# Side-chain requirements of a minibinder against a Paenibacillus DUF5680 protein

The surface that the binder covers on its target, a DUF5680 domain-containing protein from Paenibacillus, is part helix and part loop. The helical part presents methionine and leucine among polar and charged side chains, while the loops present a pair of aromatic residues flanked by acidic ones. The binder is a 64-residue miniprotein that meets this surface with two helices.

Target sequence: MSRLKDLSKDKETIMLRLIGSPDLCKALYYPDSDFLDKPDIEDGSDLFYENIYPTSKVPELSVEAKSYITMAFRGYGPINNRFTKGYIYLYVIIHNSLMRTDYGFLRSDYLLDEINKLMDGQRGIGIGKTNFYKMDEMYVNDSYAGFYTSFKLVE

Starting binder sequence: NSFSDDLTVEEKVRIALLFFLENPNISAEVFKEALREIKKRGFKSEEEIVEIFRRVQAEIERRR

This is the structural model for those sequences.
């Protein structure tokens, strides 16, 4: 059974996909309200274990204002003897001071939208396409706001 | 032939990330240091990249 290796490969695919979006990298990296006007991040892999984590929680949220994407794989179970369904949760965790932007939207709305563009209806994880499942807010702490978007897959 | 099959930066990052994700004993500190080293150099194989992780792990342990 190779399901553990499949999960690691799926996490790799997601992490590489996230850093492949220059604007998403800027939204994570720059605390500035005009983050889209900042230079492209030269090497998005510098965001690994700074702003992008392959776990559901950041071990220690920074006191300094930062934005994070984390992930979890949930609800895996068989459909039949050949296929497994599952859900990918991508969490957006943003310091409250970073929420307002110069662009008429919240940083959280932007990050969730960019993640959905990269994941919804897209191939490359499991068989077929990953499809939007649900999106919601979640509690983190007094300084950070939390959100998630999630996607249904078959493997 | 002298045409190198050296791994691209993207391929090196992909290999390093997957190795880290598959090996839970590797700390984030080791991963970040190893990735930095890997991006600086030319590599032809996954085995060479894995060896960087071992070297960096040993170096960090020597520091405490």
């Amino acid at each position: 059974m190779s399901r553990l290796k499949d999960l690691s490969k799926d996490k790799e695919t997601i992490m590489l996909r996230l850093i492949g979006s220059p604007d998403l990298c800027k939204a994570l990296y720059y605390p500035d309200s005009d983050f889209l006007d900042k230079p492209d991040i030269e090497d998005g892999s510098d965001l690994f274990y700074e702003n992008i984590y392959p776990t559901s929680k950041v071990p220690e949220l920074s006191v300094e204002a930062k934005s994070y994407i984390t992930m979890a794989f949930r609800g895996y179970g068989p459909i039949n003897n050949r296929f497994t369904k599952g859900y990918i949760y991508l969490y957006v965790i943003i310091h409250n001071s970073l929420m307002r932007t110069d662009y008429g939207f919240l940083r959280s709305d932007y990050l969730l939208d960019e993640i959905n563009k990269l994941m919804d209806g897209q191939r490359g994880i499991g068989i077929g396409k990953t499809n939007f499942y649900k999106m919601d807010e979640m509690y983190v702490n007094d300084s950070y706001a939390g959100f998630y978007t999630s996607f249904k897959l078959v493997e | 032939n002298s045409f190198s099959d050296d791994l691209t930066v993207e391929e090196k990052v992909r290999i390093a990330l997957l190795f880290f994700l598959e090996n839970p004993n590797i700390s984030a500190e080791v991963f970040k240091e190893a990735l930095r080293e890997i991006k600086k150099r030319g590599f032809k194989s996954e085995e060479e990249i894995v060896e960087i992780f071992r070297r960096v792990q040993a170096e960090i342990e020597r520091r405490r």

In the starting design, binder helix 1 lays R14, L17, L18 and L21 along the target's helical stretch from S8 to L16, and reaches target S45 and Y49 through V13 and F20. Binder helix 2 faces the loop residues between target D43 and E50, using A28, F31, K32 and K39.

All structures and binding outcomes described here are computational predictions, not measurements. Each trial makes one change to the binder and is judged against the working design, the best sequence found up to that point.

## 1. L17->M

Against the starting design, the L17->M variant loses heavily on predicted affinity. Binder L17 spans both parts of the site, touching target E12, M15 and L16 on the helix and F48 in the loop. The methionine variant cannot be placed reliably, so a need for leucine's branched shape is only an inference.

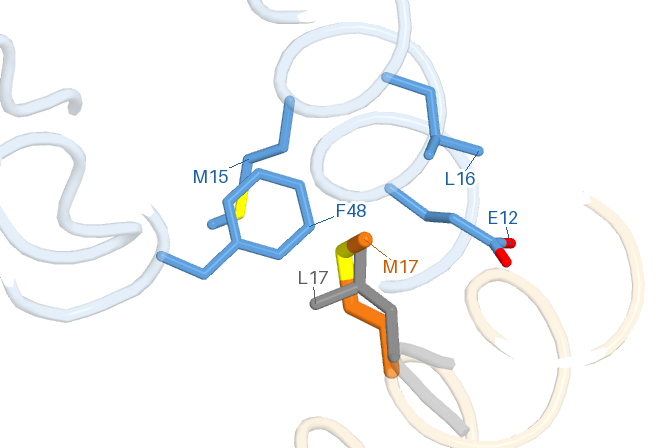
The L17->M change, with the old side chain in gray, the new one in orange and target E12, M15, L16 and F48 in blue. In every panel, a dashed line is a polar contact in that particular model; a bond that most other predictions lack is treated as absent in the text.

## 2. L18->Y

The L18->Y mutant looks like a step backward in predicted binding. Binder L18 rests against target S8, K9 and E12, all of them polar. A bulky ring may be hard to accommodate there, but the modelled complex is too uncertain to show what tyrosine touches.

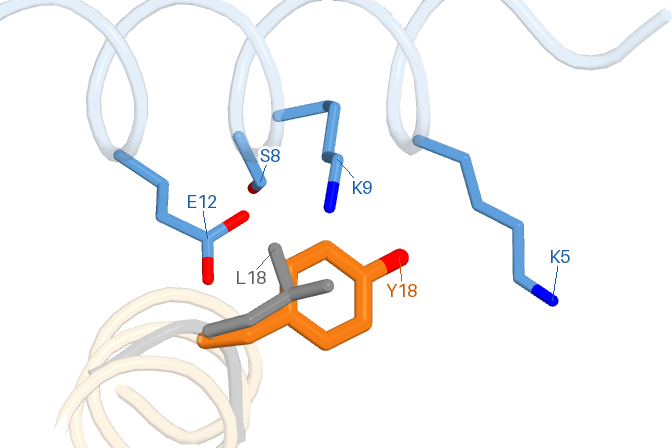
The L18->Y change beside target K5, S8, K9 and E12.

## 3. L18->V

Consider next L18->V, which is predicted to hurt binding severely. Valine is shorter than leucine and less favorable in a helix, and either property could weaken the contact with target S8, K9 and E12. No dependable bound arrangement emerges to test these ideas, and the starting design remains in place.

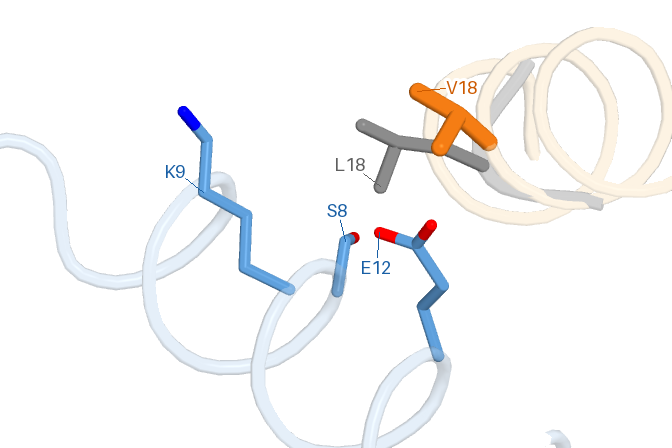
The L18->V change beside target S8, K9 and E12.

## 4. L18->K

Compared with the working design, the L18->K variant wins on predicted affinity and is carried forward. Leucine touches target S8, K9 and E12, whereas lysine lies against E12 alone. A positive side chain plausibly suits this acidic neighbor better than a purely hydrophobic one, although no salt bridge is modelled.

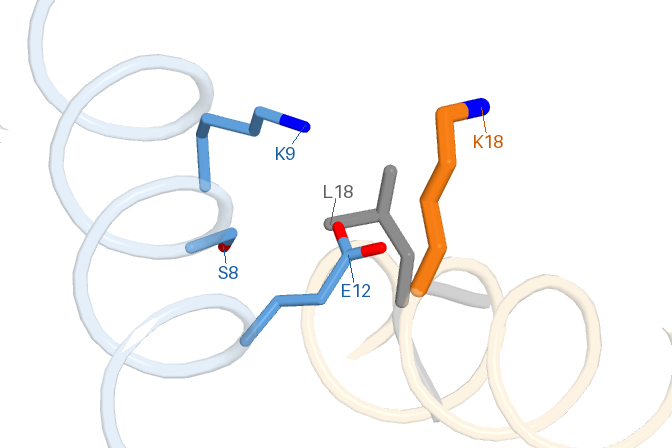
The L18->K change with target S8, K9 and E12.

## 5. V9->H

The V9->H mutant looks like an improvement in predicted binding. On binder helix 1, valine only grazes target D43, while histidine forms a hydrogen bond to it. The gain probably comes from giving the carboxylate a polar partner long enough to reach it. H9 joins K18 in the working design.

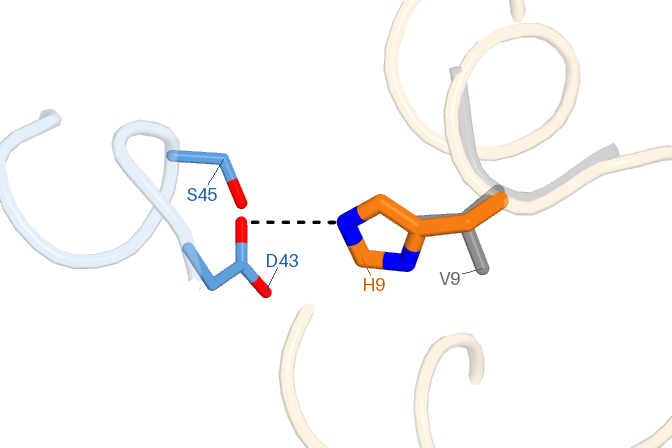
The V9->H change near target D43 and S45.

## 6. L21->M

We turn to L21->M, which is expected to weaken binding greatly. Binder L21 sits against target K11, E12 and P54, and its backbone hydrogen-bonds to S8. Methionine retains E12 and P54 but loses K11 and the hydrogen bond. Leucine stays, and the loss of a backbone interaction suggests that its shape helps seat this part of helix 1.

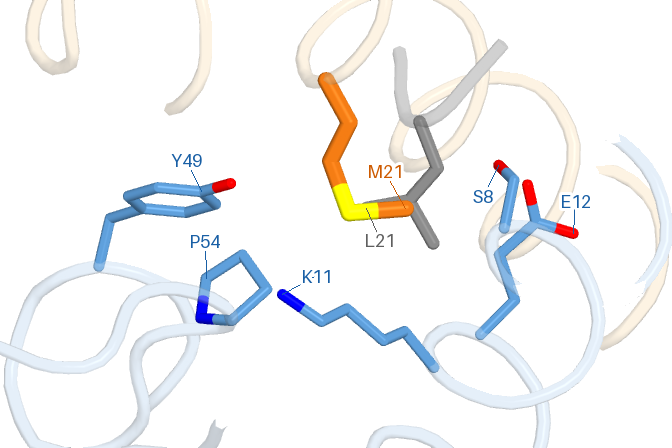
The L21->M change among target S8, K11, E12, Y49 and P54.

## 7. R14->K

Against the working design, the R14->K variant roughly ties on predicted affinity. Lysine preserves arginine's contact with target L16 and adds E12. Elsewhere, binder L21 gains target M15, while binder K32 loses its packing against target E50. Either long, basic side chain appears adequate, and R14 is retained.

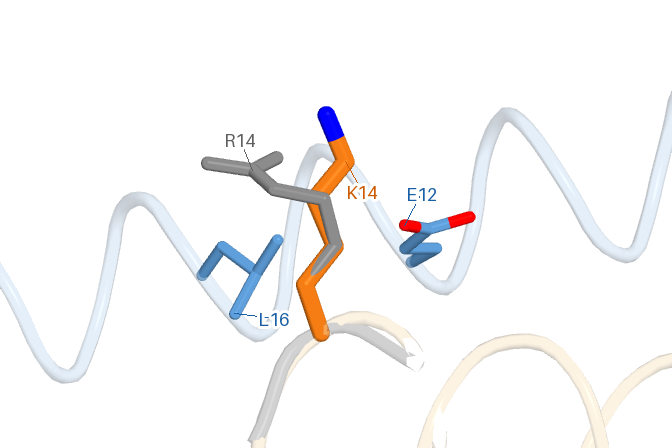
The R14->K change beside target E12 and L16.

## 8. K18->L

The K18->L reversion looks like a setback for predicted binding, so lysine is kept. Leucine recovers target S8 and K9 in addition to E12. That broader contact does not bring a better result, which suggests that charge or polarity matters more here than the amount of surface touched.

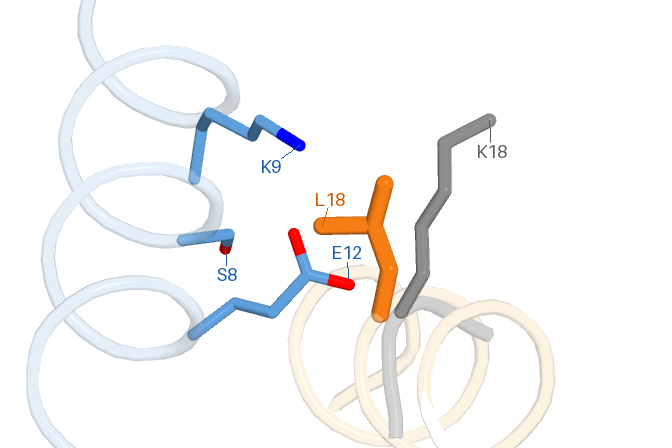
The K18->L change with target S8, K9 and E12.

## 9. F31->I

The next change, F31->I, is predicted to hurt binding. From binder helix 2, F31 lies against the aromatic pair F48 and Y49 of the target, of which isoleucine reaches only Y49. Binder K18 also loses target E12, binder A28 loses target Y49, and the backbone of binder L21 no longer bonds to target S8. A new salt bridge from binder R14 to target E12 apparently fails to compensate.

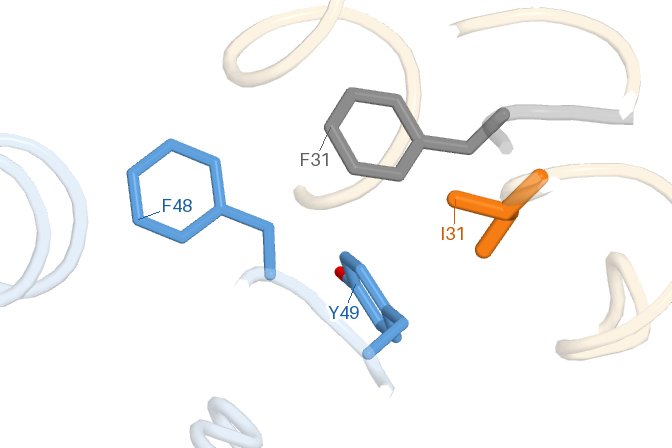
The F31->I change against target F48 and Y49.

## 10. K39->E

Relative to the working design, the K39->E variant loses by a wide margin on predicted affinity. K39, on binder helix 2, forms salt bridges with target D43 and D46 and a hydrogen bond to S45. Glutamate forfeits all of these and brings its own negative charge close to D43. Attraction probably gives way to repulsion, far outweighing the added packing of binder H9 against that aspartate.

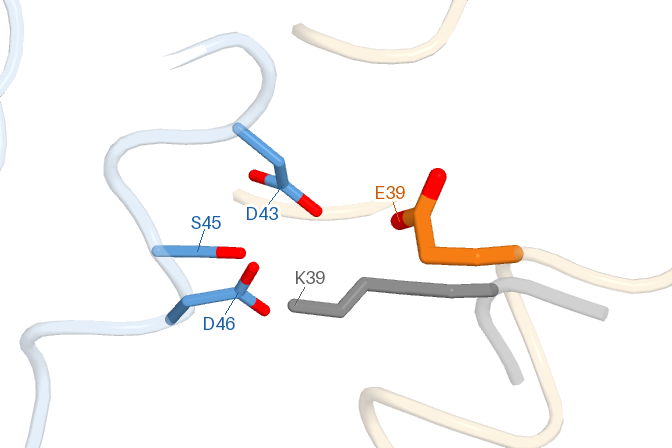
The K39->E change facing target D43, S45 and D46.

## 11. H9->F

The H9->F mutant appears to be a step backward in modelled binding. Phenylalanine still reaches target D43, but it offers a nonpolar ring in place of histidine's hydrogen bond. Together with the valine comparison, this suggests that the position rewards hydrogen bonding more than bulk. H9 remains.

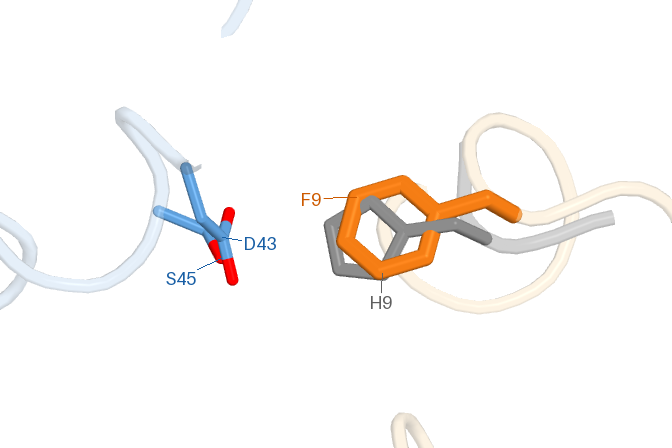
The H9->F change near target D43 and S45.

## 12. K39->R

Consider now K39->R, which leaves predicted binding essentially unchanged. Arginine maintains the salt bridges to target D43 and D46 but gives up the hydrogen bond to S45. Meanwhile, binder H9 gains packing against target D43, and binder L35 against target F48. Positive charge seems to be the main requirement, and the working design keeps K39.

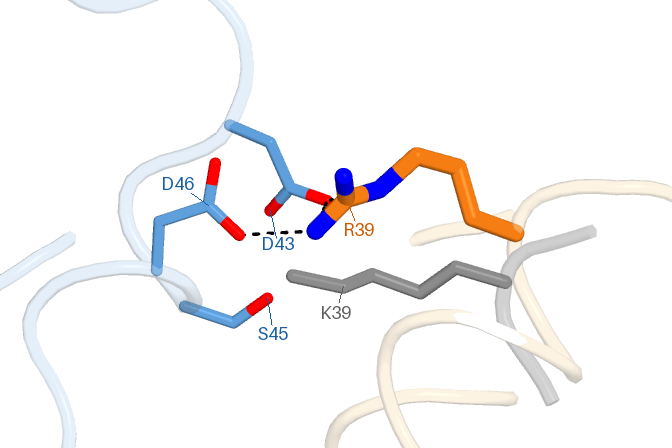
The K39->R change facing target D43, S45 and D46.

## 13. L17->V

Against the working design, the L17->V variant falls far behind on predicted affinity. Valine holds on to target E12 and F48 but no longer reaches M15 and L16, presumably because it is too short. Binder K18 also loses target E12, and binder F31 loses target Y49. A salt bridge from binder R14 to target E12 and a contact from binder L21 to target M15 appear without rescuing the variant.

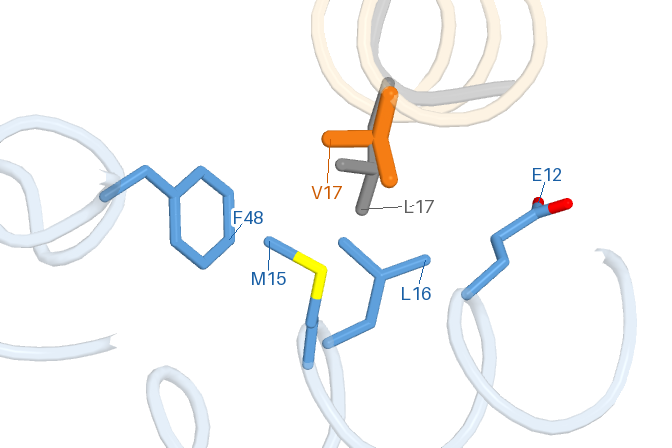
The L17->V change among target E12, M15, L16 and F48.

## 14. F31->V

The F31->V mutant looks like a loss for predicted binding. Like isoleucine, valine keeps target Y49 and gives up F48, this time without altering contacts elsewhere. The shared loss points to phenylalanine's reach across both target rings as the likely reason it is preferred.

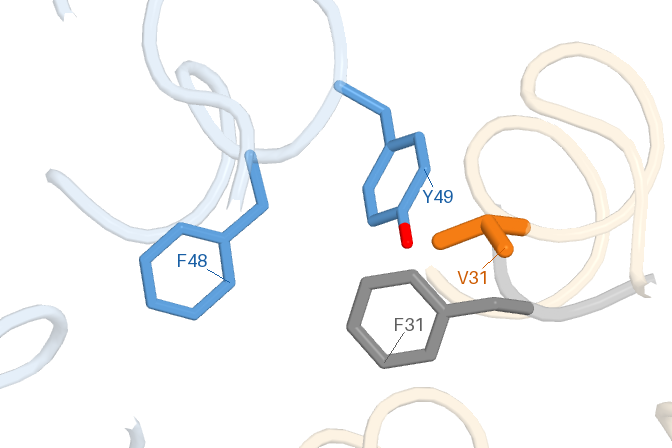
The F31->V change against target F48 and Y49.

## 15. K32->R

We turn to K32->R, which is predicted to impair binding severely. K32, on binder helix 2, lies along target Y49 and E50, with a hydrogen bond to the Y49 backbone and a salt bridge to E50. Arginine preserves both polar interactions but loses the packing against Y49, and binder K18 loses target E12. These modest differences do not readily explain so large a drop.

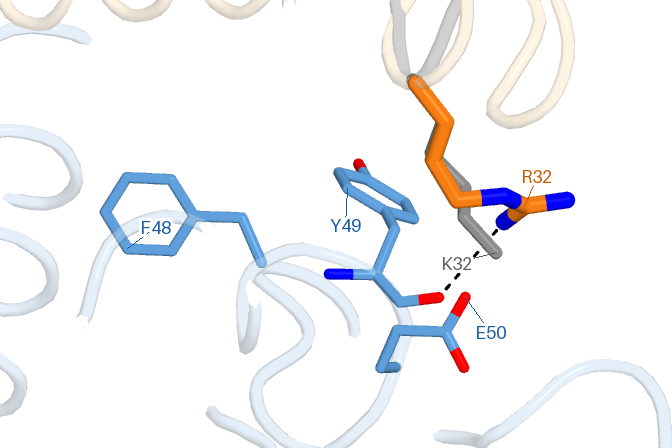
The K32->R change beside target F48, Y49 and E50.

## 16. F20->H

Compared with the working design, the F20->H variant wins on predicted affinity. F20, on binder helix 1, rests against target Y49. Histidine keeps that contact and adds a hydrogen bond to the same residue, so a ring with polar atoms seems the better match for this tyrosine. H20 is carried forward with H9 and K18.

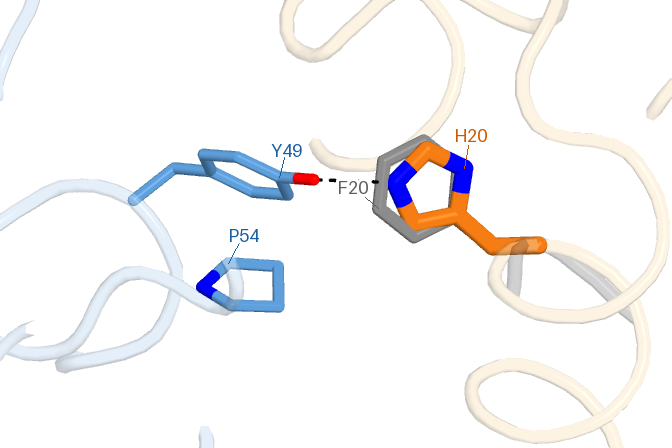
The F20->H change near target Y49 and P54.

## 17. K18->L

With H20 now present, the K18->L mutant looks like a large step backward in predicted binding. The binder settles differently on the target, and leucine finds no consistent partner, whereas lysine touches target E12. The direction agrees with trial 8, but the altered placement makes the larger penalty hard to assign to any single contact. K18 is retained.

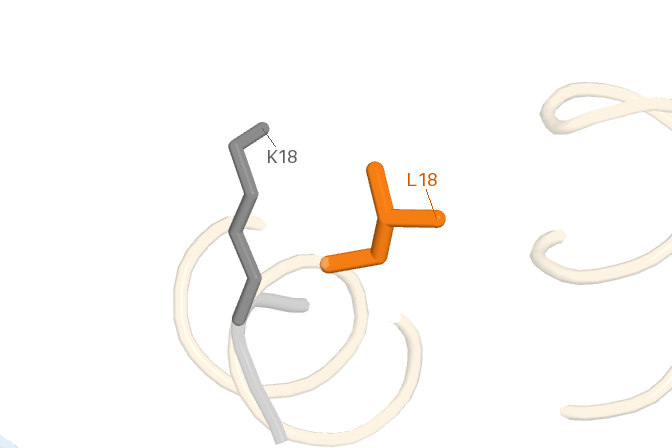
The K18->L change, with the old binder superimposed on the new placement and no target residue near enough to be drawn.

## 18. A28->P

Consider A28->P, which makes little difference to predicted binding. Alanine and proline both touch target Y49 from binder helix 2. Proline often disrupts helices, and it may be tolerated here because the position lies toward the start of one. The working design keeps alanine.

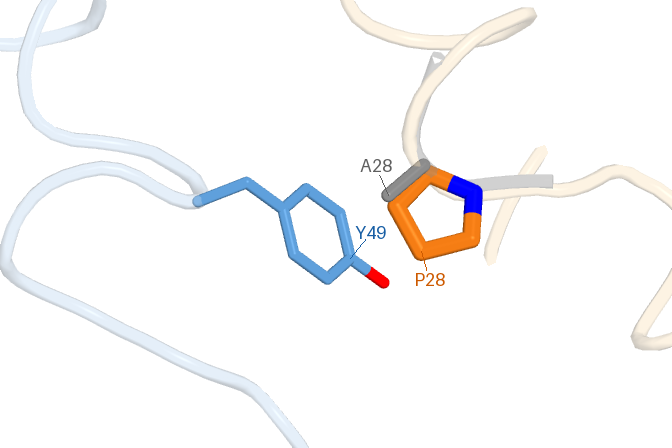
The A28->P change beside target Y49.

## 19. L17->V

Against the working design that includes H20, the L17->V variant loses on predicted affinity. Valine retains target E12, M15 and F48 but again misses L16. The penalty is smaller than in trial 13, perhaps because M15 and the contacts elsewhere survive, although the two trials also start from different designs.

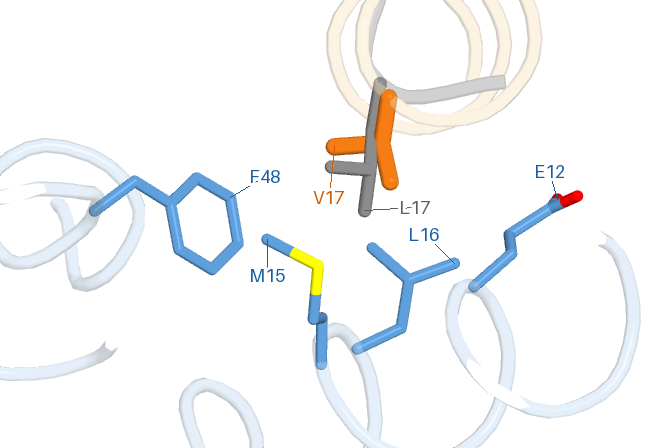
The L17->V change with target E12, M15, L16 and F48.

## The resulting design

The best design overall is V9->H/L18->K/F20->H. It is predicted to bind far better than the starting design, and its interface is modelled with confidence. Each of its changes was introduced separately and improved predicted binding over the design before it.

Final binder sequence: NSFSDDLTHEEKVRIALKFHLENPNISAEVFKEALREIKKRGFKSEEEIVEIFRRVQAEIERRR

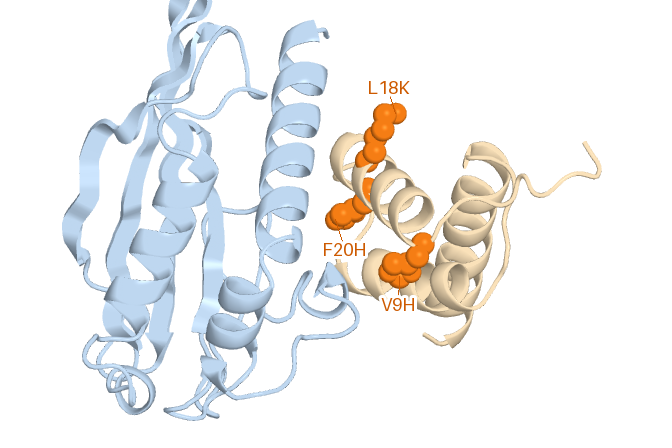
The whole final complex, with the target in pale blue, the binder in pale orange and the side chains of V9->H/L18->K/F20->H as orange spheres.

## What this target asks of a binder

The predictions favor a hydrophobic center carried by binder positions 17, 21 and 31. Leucine at 17 links target M15 and L16 to F48, leucine at 21 fits against target K11, E12 and P54, and phenylalanine at 31 covers target F48 and Y49. Shape appears to matter as much as hydrophobicity, since methionine at 17 or 21, valine at 17, and isoleucine or valine at 31 all lower predicted affinity.

Around this center, the predictions favor positive side chains opposite the target's acids. Binder position 39 accepts lysine or arginine against target D43 and D46, and glutamate should be avoided there. Position 32 is more selective, strongly preferring lysine to arginine beside target Y49 and E50. At position 18, next to target E12, lysine is preferred to leucine, which in turn fares better than tyrosine or valine.

At binder positions 9 and 20, the predictions favor histidine, which hydrogen-bonds to target D43 and Y49 respectively, over the nonpolar residues tried. There is some latitude at position 14, which accepts arginine or lysine, and at position 28, which accepts alanine or proline. Overall, the favored binder keeps its closely fitted leucines and phenylalanine and surrounds them with side chains that complement the target's charges and hydrogen-bonding groups.